# Fitting two helices to a ferredoxin's cysteine loop

A cysteine sits in the middle of this binding site, in a loop where two helices of an 84-residue minibinder meet the target. That target is a bacterial 2Fe-2S ferredoxin-type domain-containing protein. All structures and binding outcomes here are computed predictions, and none has been measured.

Target sequence: MSKTYTVEFHHQGQVHTLEVPEDQPILQAADAAGLDLPNSCNAGVCTTCAAKLQAGEVDQSEGMGLSPELQAEGYALLCVSYPRSNLKLDTGKEDEVYSRQFGQSS

Starting binder: SMRRRLRYMIQWILRNRRALAAGEGKEFRKVMHQIMFVVERMSPEQRRMMMELIREELRRVAKEDSLEGREKRFVLRMMLEILQ

This is the structural model for those sequences.
């Protein structure tokens, strides 16, 4: 049986807590629980599912749509992120990530 | 798996076919930025697999006689050019 972690989602001013297996994408677990988090590609390409980690670590090595620099700052694409510790995260970071990764003036 | 994720990417590209076919505007630039960022970081194996999957999708939509079908084929061929 795979290990689970406690994941605390801060979404639209509300807090939701789920137990997420280490081998399940965080977005998938949230969807199964009915949280209806922002999503689109589900492939780690777009920034729609972007969130920022306030605590903990994820494995998002399958994703290609988020720069190493932003990953180092705590951003994650939830559709391809697996928990590696208990997590606290803020959802809804699509515009912030897009602007930082691609620049607003471009 | 890699194949499944690339299929998801292709379907996402097709959902954005109208913006991509327009070739201009804010939505086109947003989708194209995301596509080019990923394509530039694909391994040769990922690139080859994506081209194969796109060719499969072209065969599936080859006989669609609608504007939607023509937009799909246009966008899929554009992706093949980008990936080459």

The cysteine is the target's C46, in a loop segment running from S40 to T47. The binder's first helix lies along this segment. Its second helix also touches C46, then reaches to the target's M64–S67 loop and a target helix carrying E94, Y98 and F102. Each trial makes a substitution in the best design so far and is judged against that design.

## The cysteine loop and the target helix

Trial 1 tests W12→I. If the binder acquires this substitution, the complex is predicted to be far less stable. The tryptophan, on the first helix, lies against the target's S40, C41, V45 and C46 and forms a hydrogen bond with S40. Isoleucine is also hydrophobic, but it has neither the broad ring nor its hydrogen-bond donor. The variant cannot be placed reliably on the target, so blaming those losses is an inference.

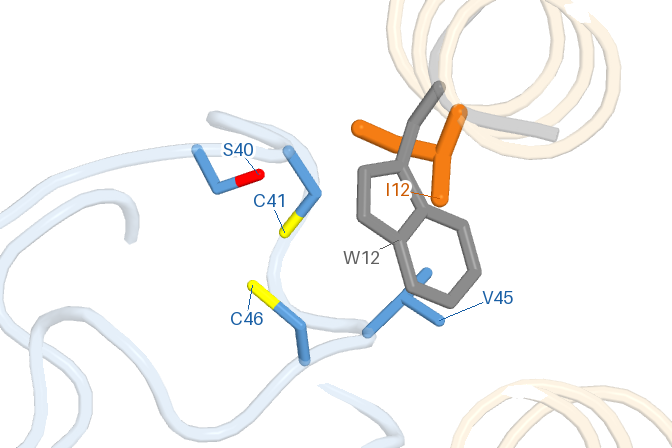
W12→I laid onto the earlier design's pose, with the old side chain gray, the new one orange, and target residues S40, C41, V45 and C46 blue. The close-ups each come from a single predicted structure, whose polar contacts are dashed; only those that persist from model to model count as bonds in the text.

In trial 2, introducing K30→A into the binder's second helix lowers its predicted affinity. The lysine forms a salt bridge with the target's E94 and rests against Y98. Alanine is uncharged and short, so it probably gives up both, although this variant's binding geometry is uncertain.

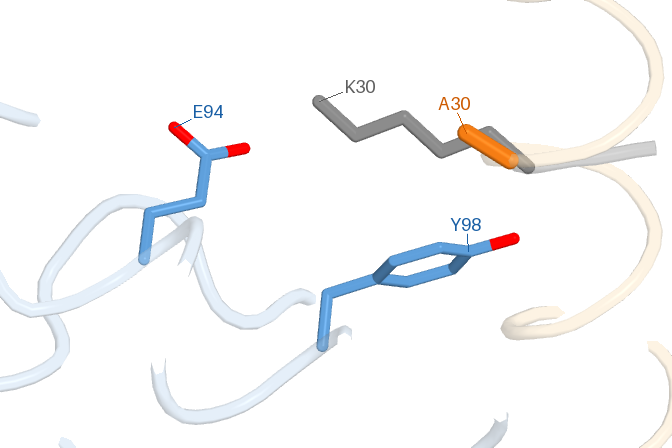
K30→A beside the target's E94 and Y98.

Trial 3 makes W12→N, after which computed affinity stands far below that of the best design so far. No dependable pose emerges. Asparagine could in principle donate a hydrogen bond to the target's S40, but it offers little surface to cover C41, V45 and C46. A polar group alone seems a poor replacement for the ring.

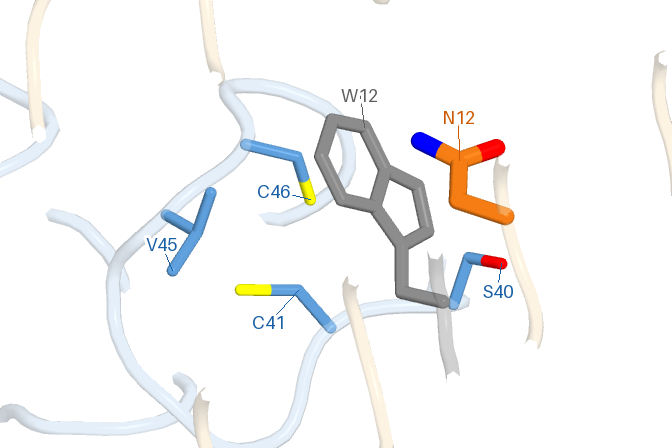
W12→N with the target's S40, C41, V45 and C46.

## The first helix along the loop

With Y8→M, in trial 4, predicted engagement of the target strengthens. The binder's tyrosine touches the target's N42 and A43, whereas methionine touches only N42. A slim, flexible side chain may settle against this bend more easily than a rigid ring, but the contacts alone do not explain the gain. Y8→M is carried forward.

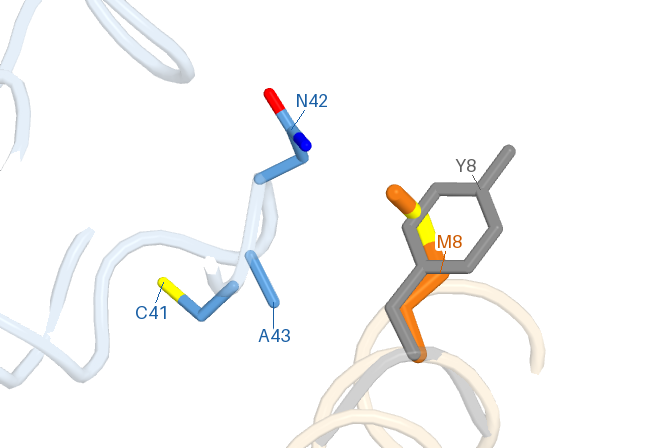
Y8→M next to the target's C41, N42 and A43.

Trial 5 applies W12→I to the design that now carries M8. This binder is predicted to engage the target far less tightly than the best design so far. Without the tryptophan's contacts along the loop, its position is again unresolved. The methionine one helical turn away evidently does not compensate.

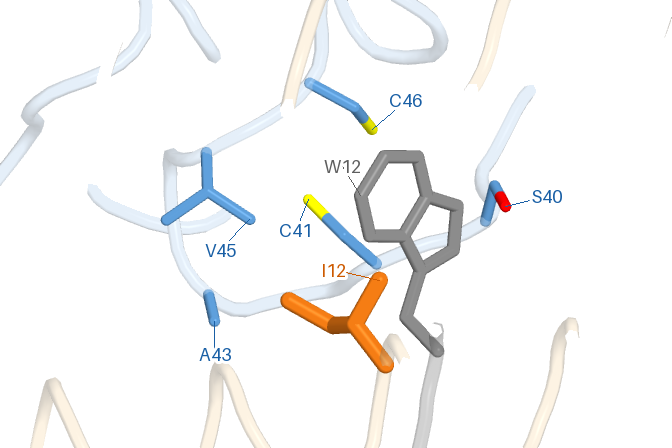
W12→I among the target's S40, C41, A43, V45 and C46.

Trial 6 brings R15→T, and the variant's engagement is expected to fade. The binder's arginine reaches out from the first helix to donate a hydrogen bond to the backbone of the target's S40. Threonine makes no consistent contact with the target. It can form hydrogen bonds too, but is probably too short to span this gap.

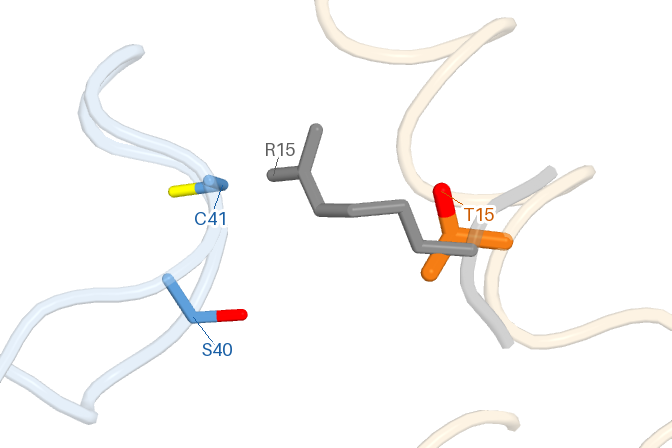
R15→T near the target's S40 and C41.

## Beside the target's M64

If the binder takes on R41→D, as in trial 7, the complex is predicted to be less stable. This arginine, at the end of the second helix, only grazes the target's M64, and aspartate has no lasting contact. Elsewhere, the binder's K30 gains a salt bridge to the target's D95, and the binder's Q34 gains hydrogen bonds to the target backbone at V45 and G65. Those gains do not explain a decline. One possibility is that a negative charge is unwelcome near a target loop that already carries E62.

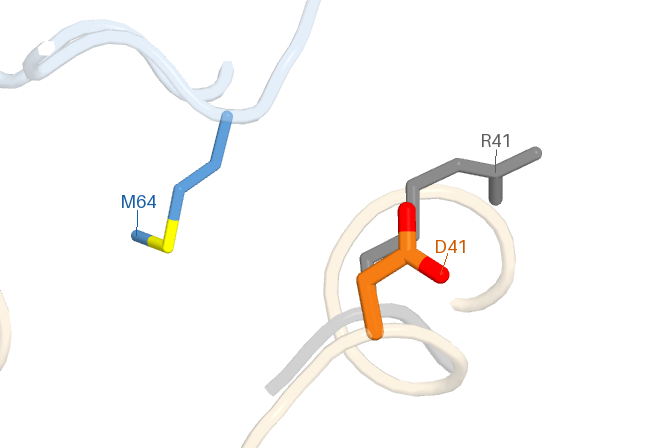
R41→D with the target's M64.

## Over the loop's cysteines

In trial 8, introducing W12→M sharply lowers the binder's modelled affinity. Methionine is long, flexible and nonpolar, yet the variant finds no well-defined position on the target. A thin chain presumably cannot cover the target's S40, C41, V45 and C46 at once as a flat ring system does.

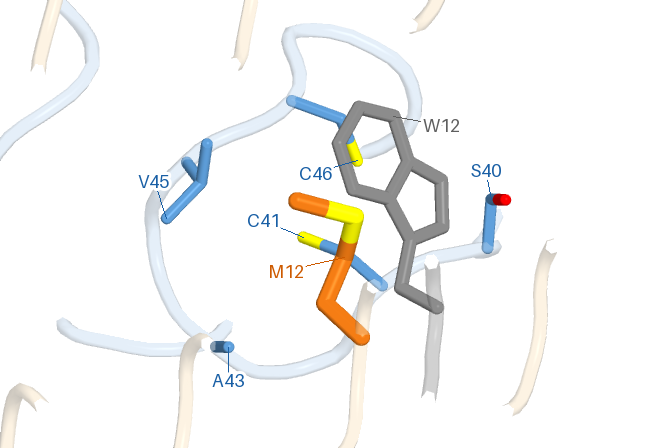
W12→M facing the target's S40, C41, A43, V45 and C46.

Trial 9 tests W12→F, and predicted affinity falls below that of the best design so far. Phenylalanine keeps the contacts with the target's C41, V45 and C46, but loses both the packing and the hydrogen bond at S40. The penalty is smaller than with isoleucine, asparagine or methionine. This suggests that an aromatic face does much of the work, while tryptophan's extra reach and ring NH supply the rest.

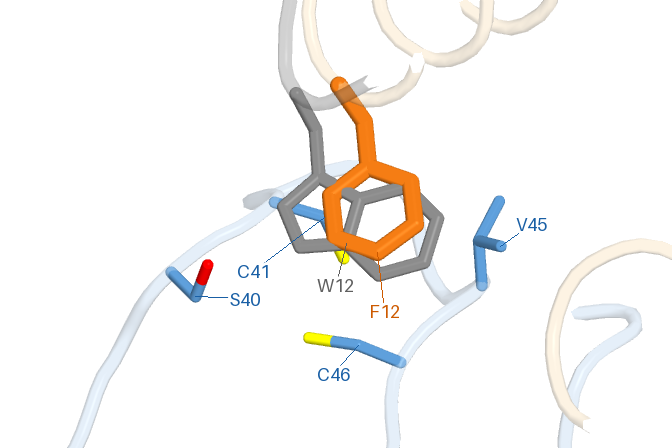
W12→F alongside the target's S40, C41, V45 and C46.

## Between the loop and the target's aromatic rings

With Q34→V, in trial 10, computed engagement of the target persists about unchanged. The glutamine, midway along the second helix, lies against the target's C46 and F102 and forms a hydrogen bond with the backbone of T47. Valine gives up that bond, keeps the packing and adds the target's V45. The binder's M8 and H33 also settle against the target's A43 and Y98, respectively. Added nonpolar contact may offset the lost bond, and the design keeps Q34.

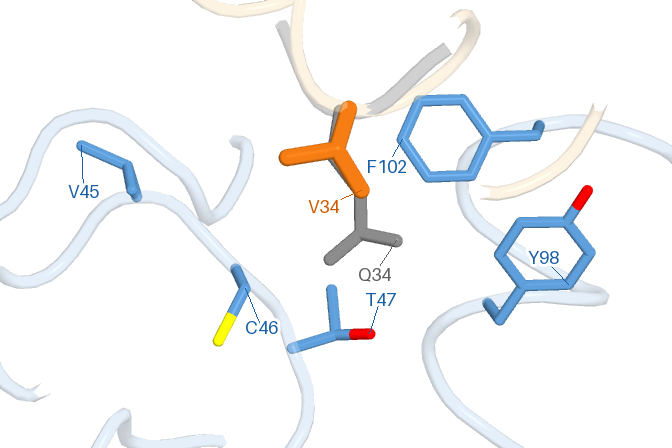
Q34→V with the target's V45, C46, T47, Y98 and F102.

The binder bearing H33→F, in trial 11, is predicted to hold the target about as tightly as the best design so far. Histidine forms a hydrogen bond with the target's Y98 and touches F102 and Q104. Phenylalanine instead leans on Y98 and F102, while the neighboring binder residue Q34 gains hydrogen bonds to the target backbone at V45 and G65. It looks like an even trade, and the substitution is not kept.

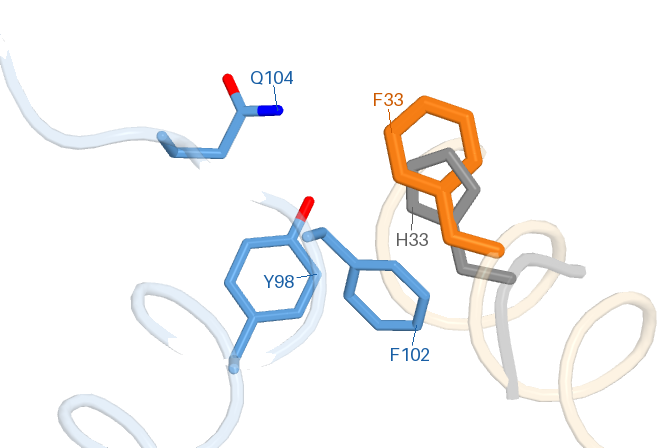
H33→F beside the target's Y98, F102 and Q104.

## Around the target's E62

Trial 12 makes R5→L, near the start of the first helix, and engagement is expected to weaken greatly. The arginine lies against the target's E62 and forms a salt bridge with it. Leucine cannot pair with that charge and merely brushes the target's A43, V45 and M64. New contacts from the binder's M8 to the target's A43, and from its R41 to the target's M64, do not make up the difference. This spot appears to call for a long, positively charged side chain.

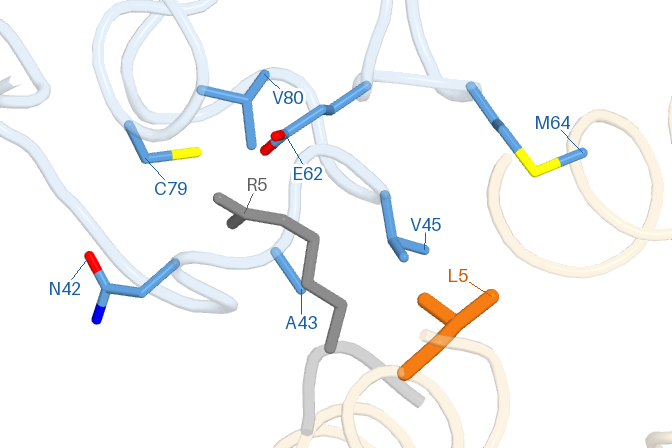
R5→L amid target residues including N42, A43, V45, E62 and M64.

## The second helix against Y98 and F102

Should the binder acquire Q34→T, as in trial 13, the modelled complex becomes less stable. Threonine retains contact with the target's C46 but loses F102 and the hydrogen bond to T47's backbone. It has nearly the shape of valine, which is tolerated here, with a hydroxyl in place of a methyl group. It may therefore lack both glutamine's reach and valine's compensating nonpolar surface.

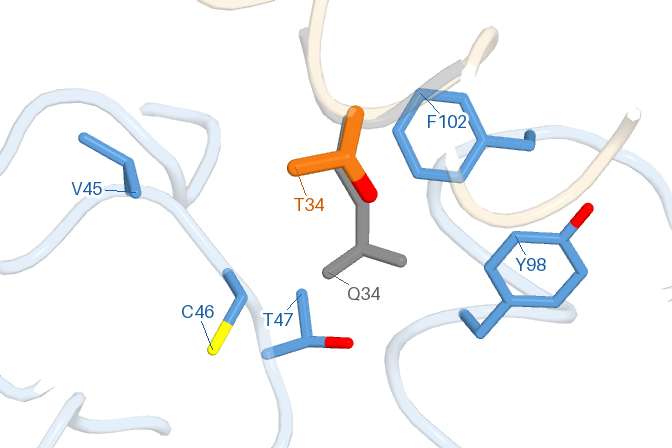
Q34→T among the target's V45, C46, T47, Y98 and F102.

In trial 14, introducing H33→V raises the binder's predicted affinity. Valine gives up histidine's hydrogen bond to the target's Y98 and its contact with Q104, and nestles against Y98 and F102. The binder's Q34 now also touches Y98, and its R41 gains a hydrogen bond to the backbone of the target's M64. Since phenylalanine brings no gain here, hydrophobicity alone is an unlikely explanation. Valine's compact shape may let the helix sit more comfortably. H33→V joins Y8→M in the best design so far.

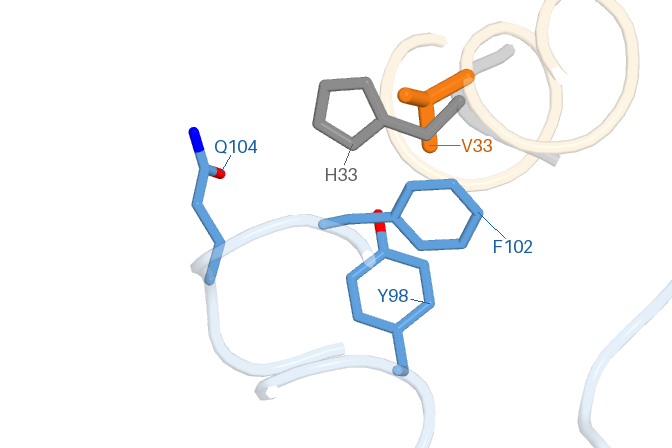
H33→V with the target's Y98, F102 and Q104.

## Across the two target loops

Trial 15 tests R41→K, which leaves computed affinity roughly level with that of the best design so far. Lysine preserves the hydrogen bond to the backbone of the target's M64 and also rests against that residue. Taken with the aspartate result, this suggests that either long, positive side chain suits the position. The design keeps R41.

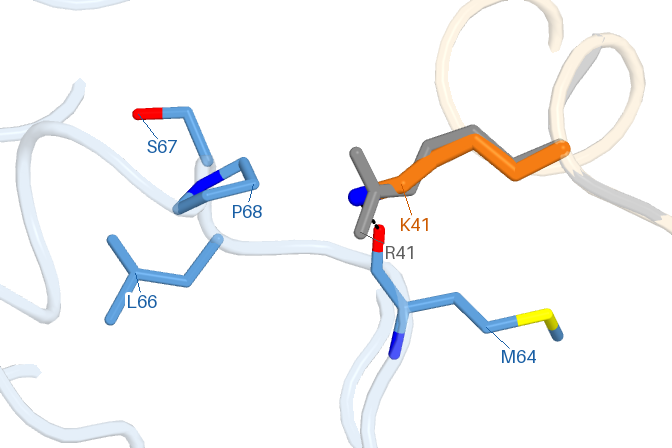
R41→K near the target's M64, L66, S67 and P68.

Trial 16 puts W12→I into the binder carrying both M8 and V33, and predicted engagement drops steeply. The tryptophan's hydrogen bond and packing along the cysteine loop give way to a complex with no trustworthy arrangement. Improving the second helix does not seem to reduce the binder's reliance on that ring.

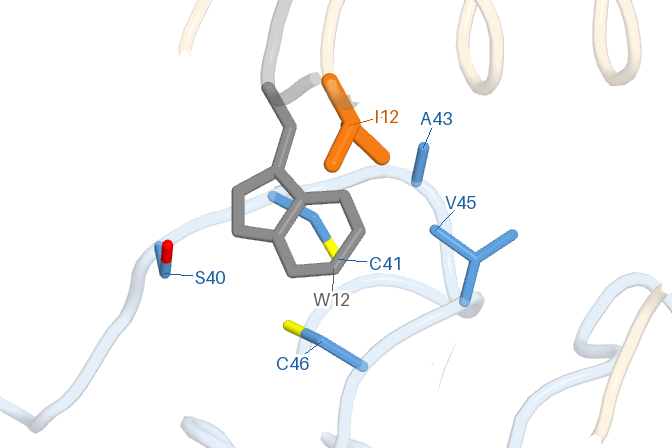
W12→I with target residues S40, C41, A43, V45 and C46.

## Along the second helix

In trial 17, the binder bearing F28→G is predicted to engage the target more tightly than the best design so far. Neither residue makes sustained contact with the target. The binder even loses V33's contact with the target's Y98 and R41's hydrogen bond to the target's M64, so the contacts do not explain the improvement. Removing a bulky ring might let the binder's helices shift, but that is conjecture, and glycine usually destabilizes a helix. F28→G is carried forward.

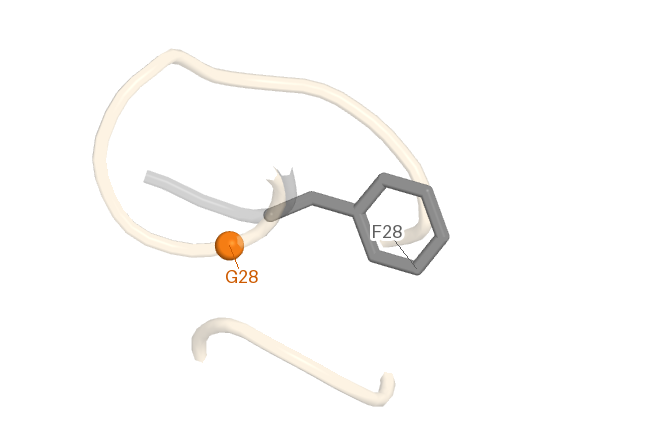
F28→G, with no target residue close enough to be drawn.

Trial 18 introduces F37→K, and the variant's engagement is expected to fall off sharply. The phenylalanine bridges two parts of the target, touching G65 and S67 in the loop and Q101 and F102 in the helix. Lysine keeps only S67 and F102. The binder's R41 gains packing with the target's M64 and hydrogen bonds to the backbone of M64 and L66, without rescuing the design. A flexible, charged chain probably fills this space poorly and may be costly to shield from water.

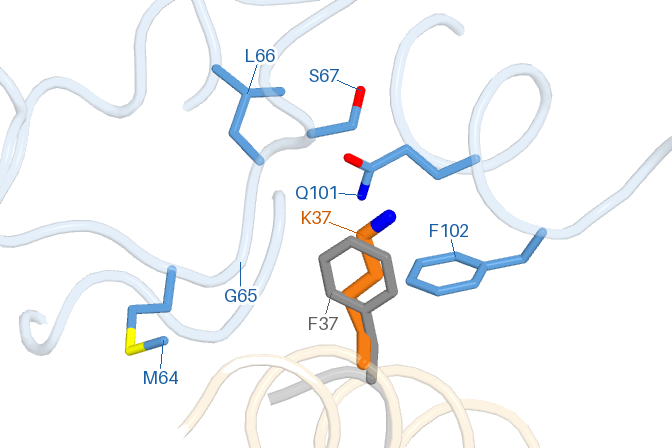
F37→K with target residues including G65, S67, Q101 and F102.

## The whole interface

The best design overall carries Y8→M/F28→G/H33→V and is predicted to bind far better than the starting binder, with a confidently modelled interface.

Final binder: SMRRRLRMMIQWILRNRRALAAGEGKEGRKVMVQIMFVVERMSPEQRRMMMELIREELRRVAKEDSLEGREKRFVLRMMLEILQ

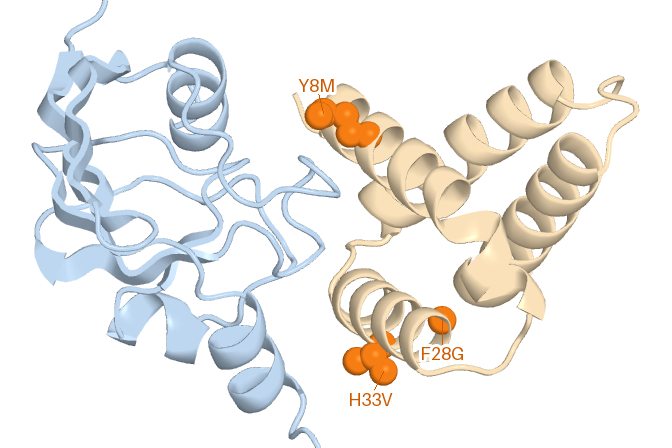
The final complex, with the target pale blue, the binder pale orange, and side chains that differ from the start shown as orange spheres.

The predictions favor a binder anchored by W12, R5 and F37. Position 12 wants a broad aromatic ring over the target's cysteine loop, with a hydrogen-bond donor for S40. Position 5 wants arginine, which in the final design pairs with the target's E62 and forms hydrogen bonds with Y82 and the backbone of N42 and C79. Position 37 suits a nonpolar ring between the target's M64–S67 loop and its helix.

Around those anchors, the predictions favor long, positive side chains at binder positions 15, 30 and 41, near the target's S40, E94 and M64, respectively. They prefer methionine to tyrosine at position 8, and compact valine to either ring tried at 33. Position 34 accepts glutamine or valine, and glycine is preferred to phenylalanine at 28 for reasons that remain unclear. The binder's M9 and V38 both touch the target's V45, but no trial tests them.

The changes predicted to weaken binding, and so the ones to avoid, are shrinking or removing the ring at binder position 12, leucine at 5, lysine at 37, short side chains at 15 or 30, threonine at 34, and aspartate at 41.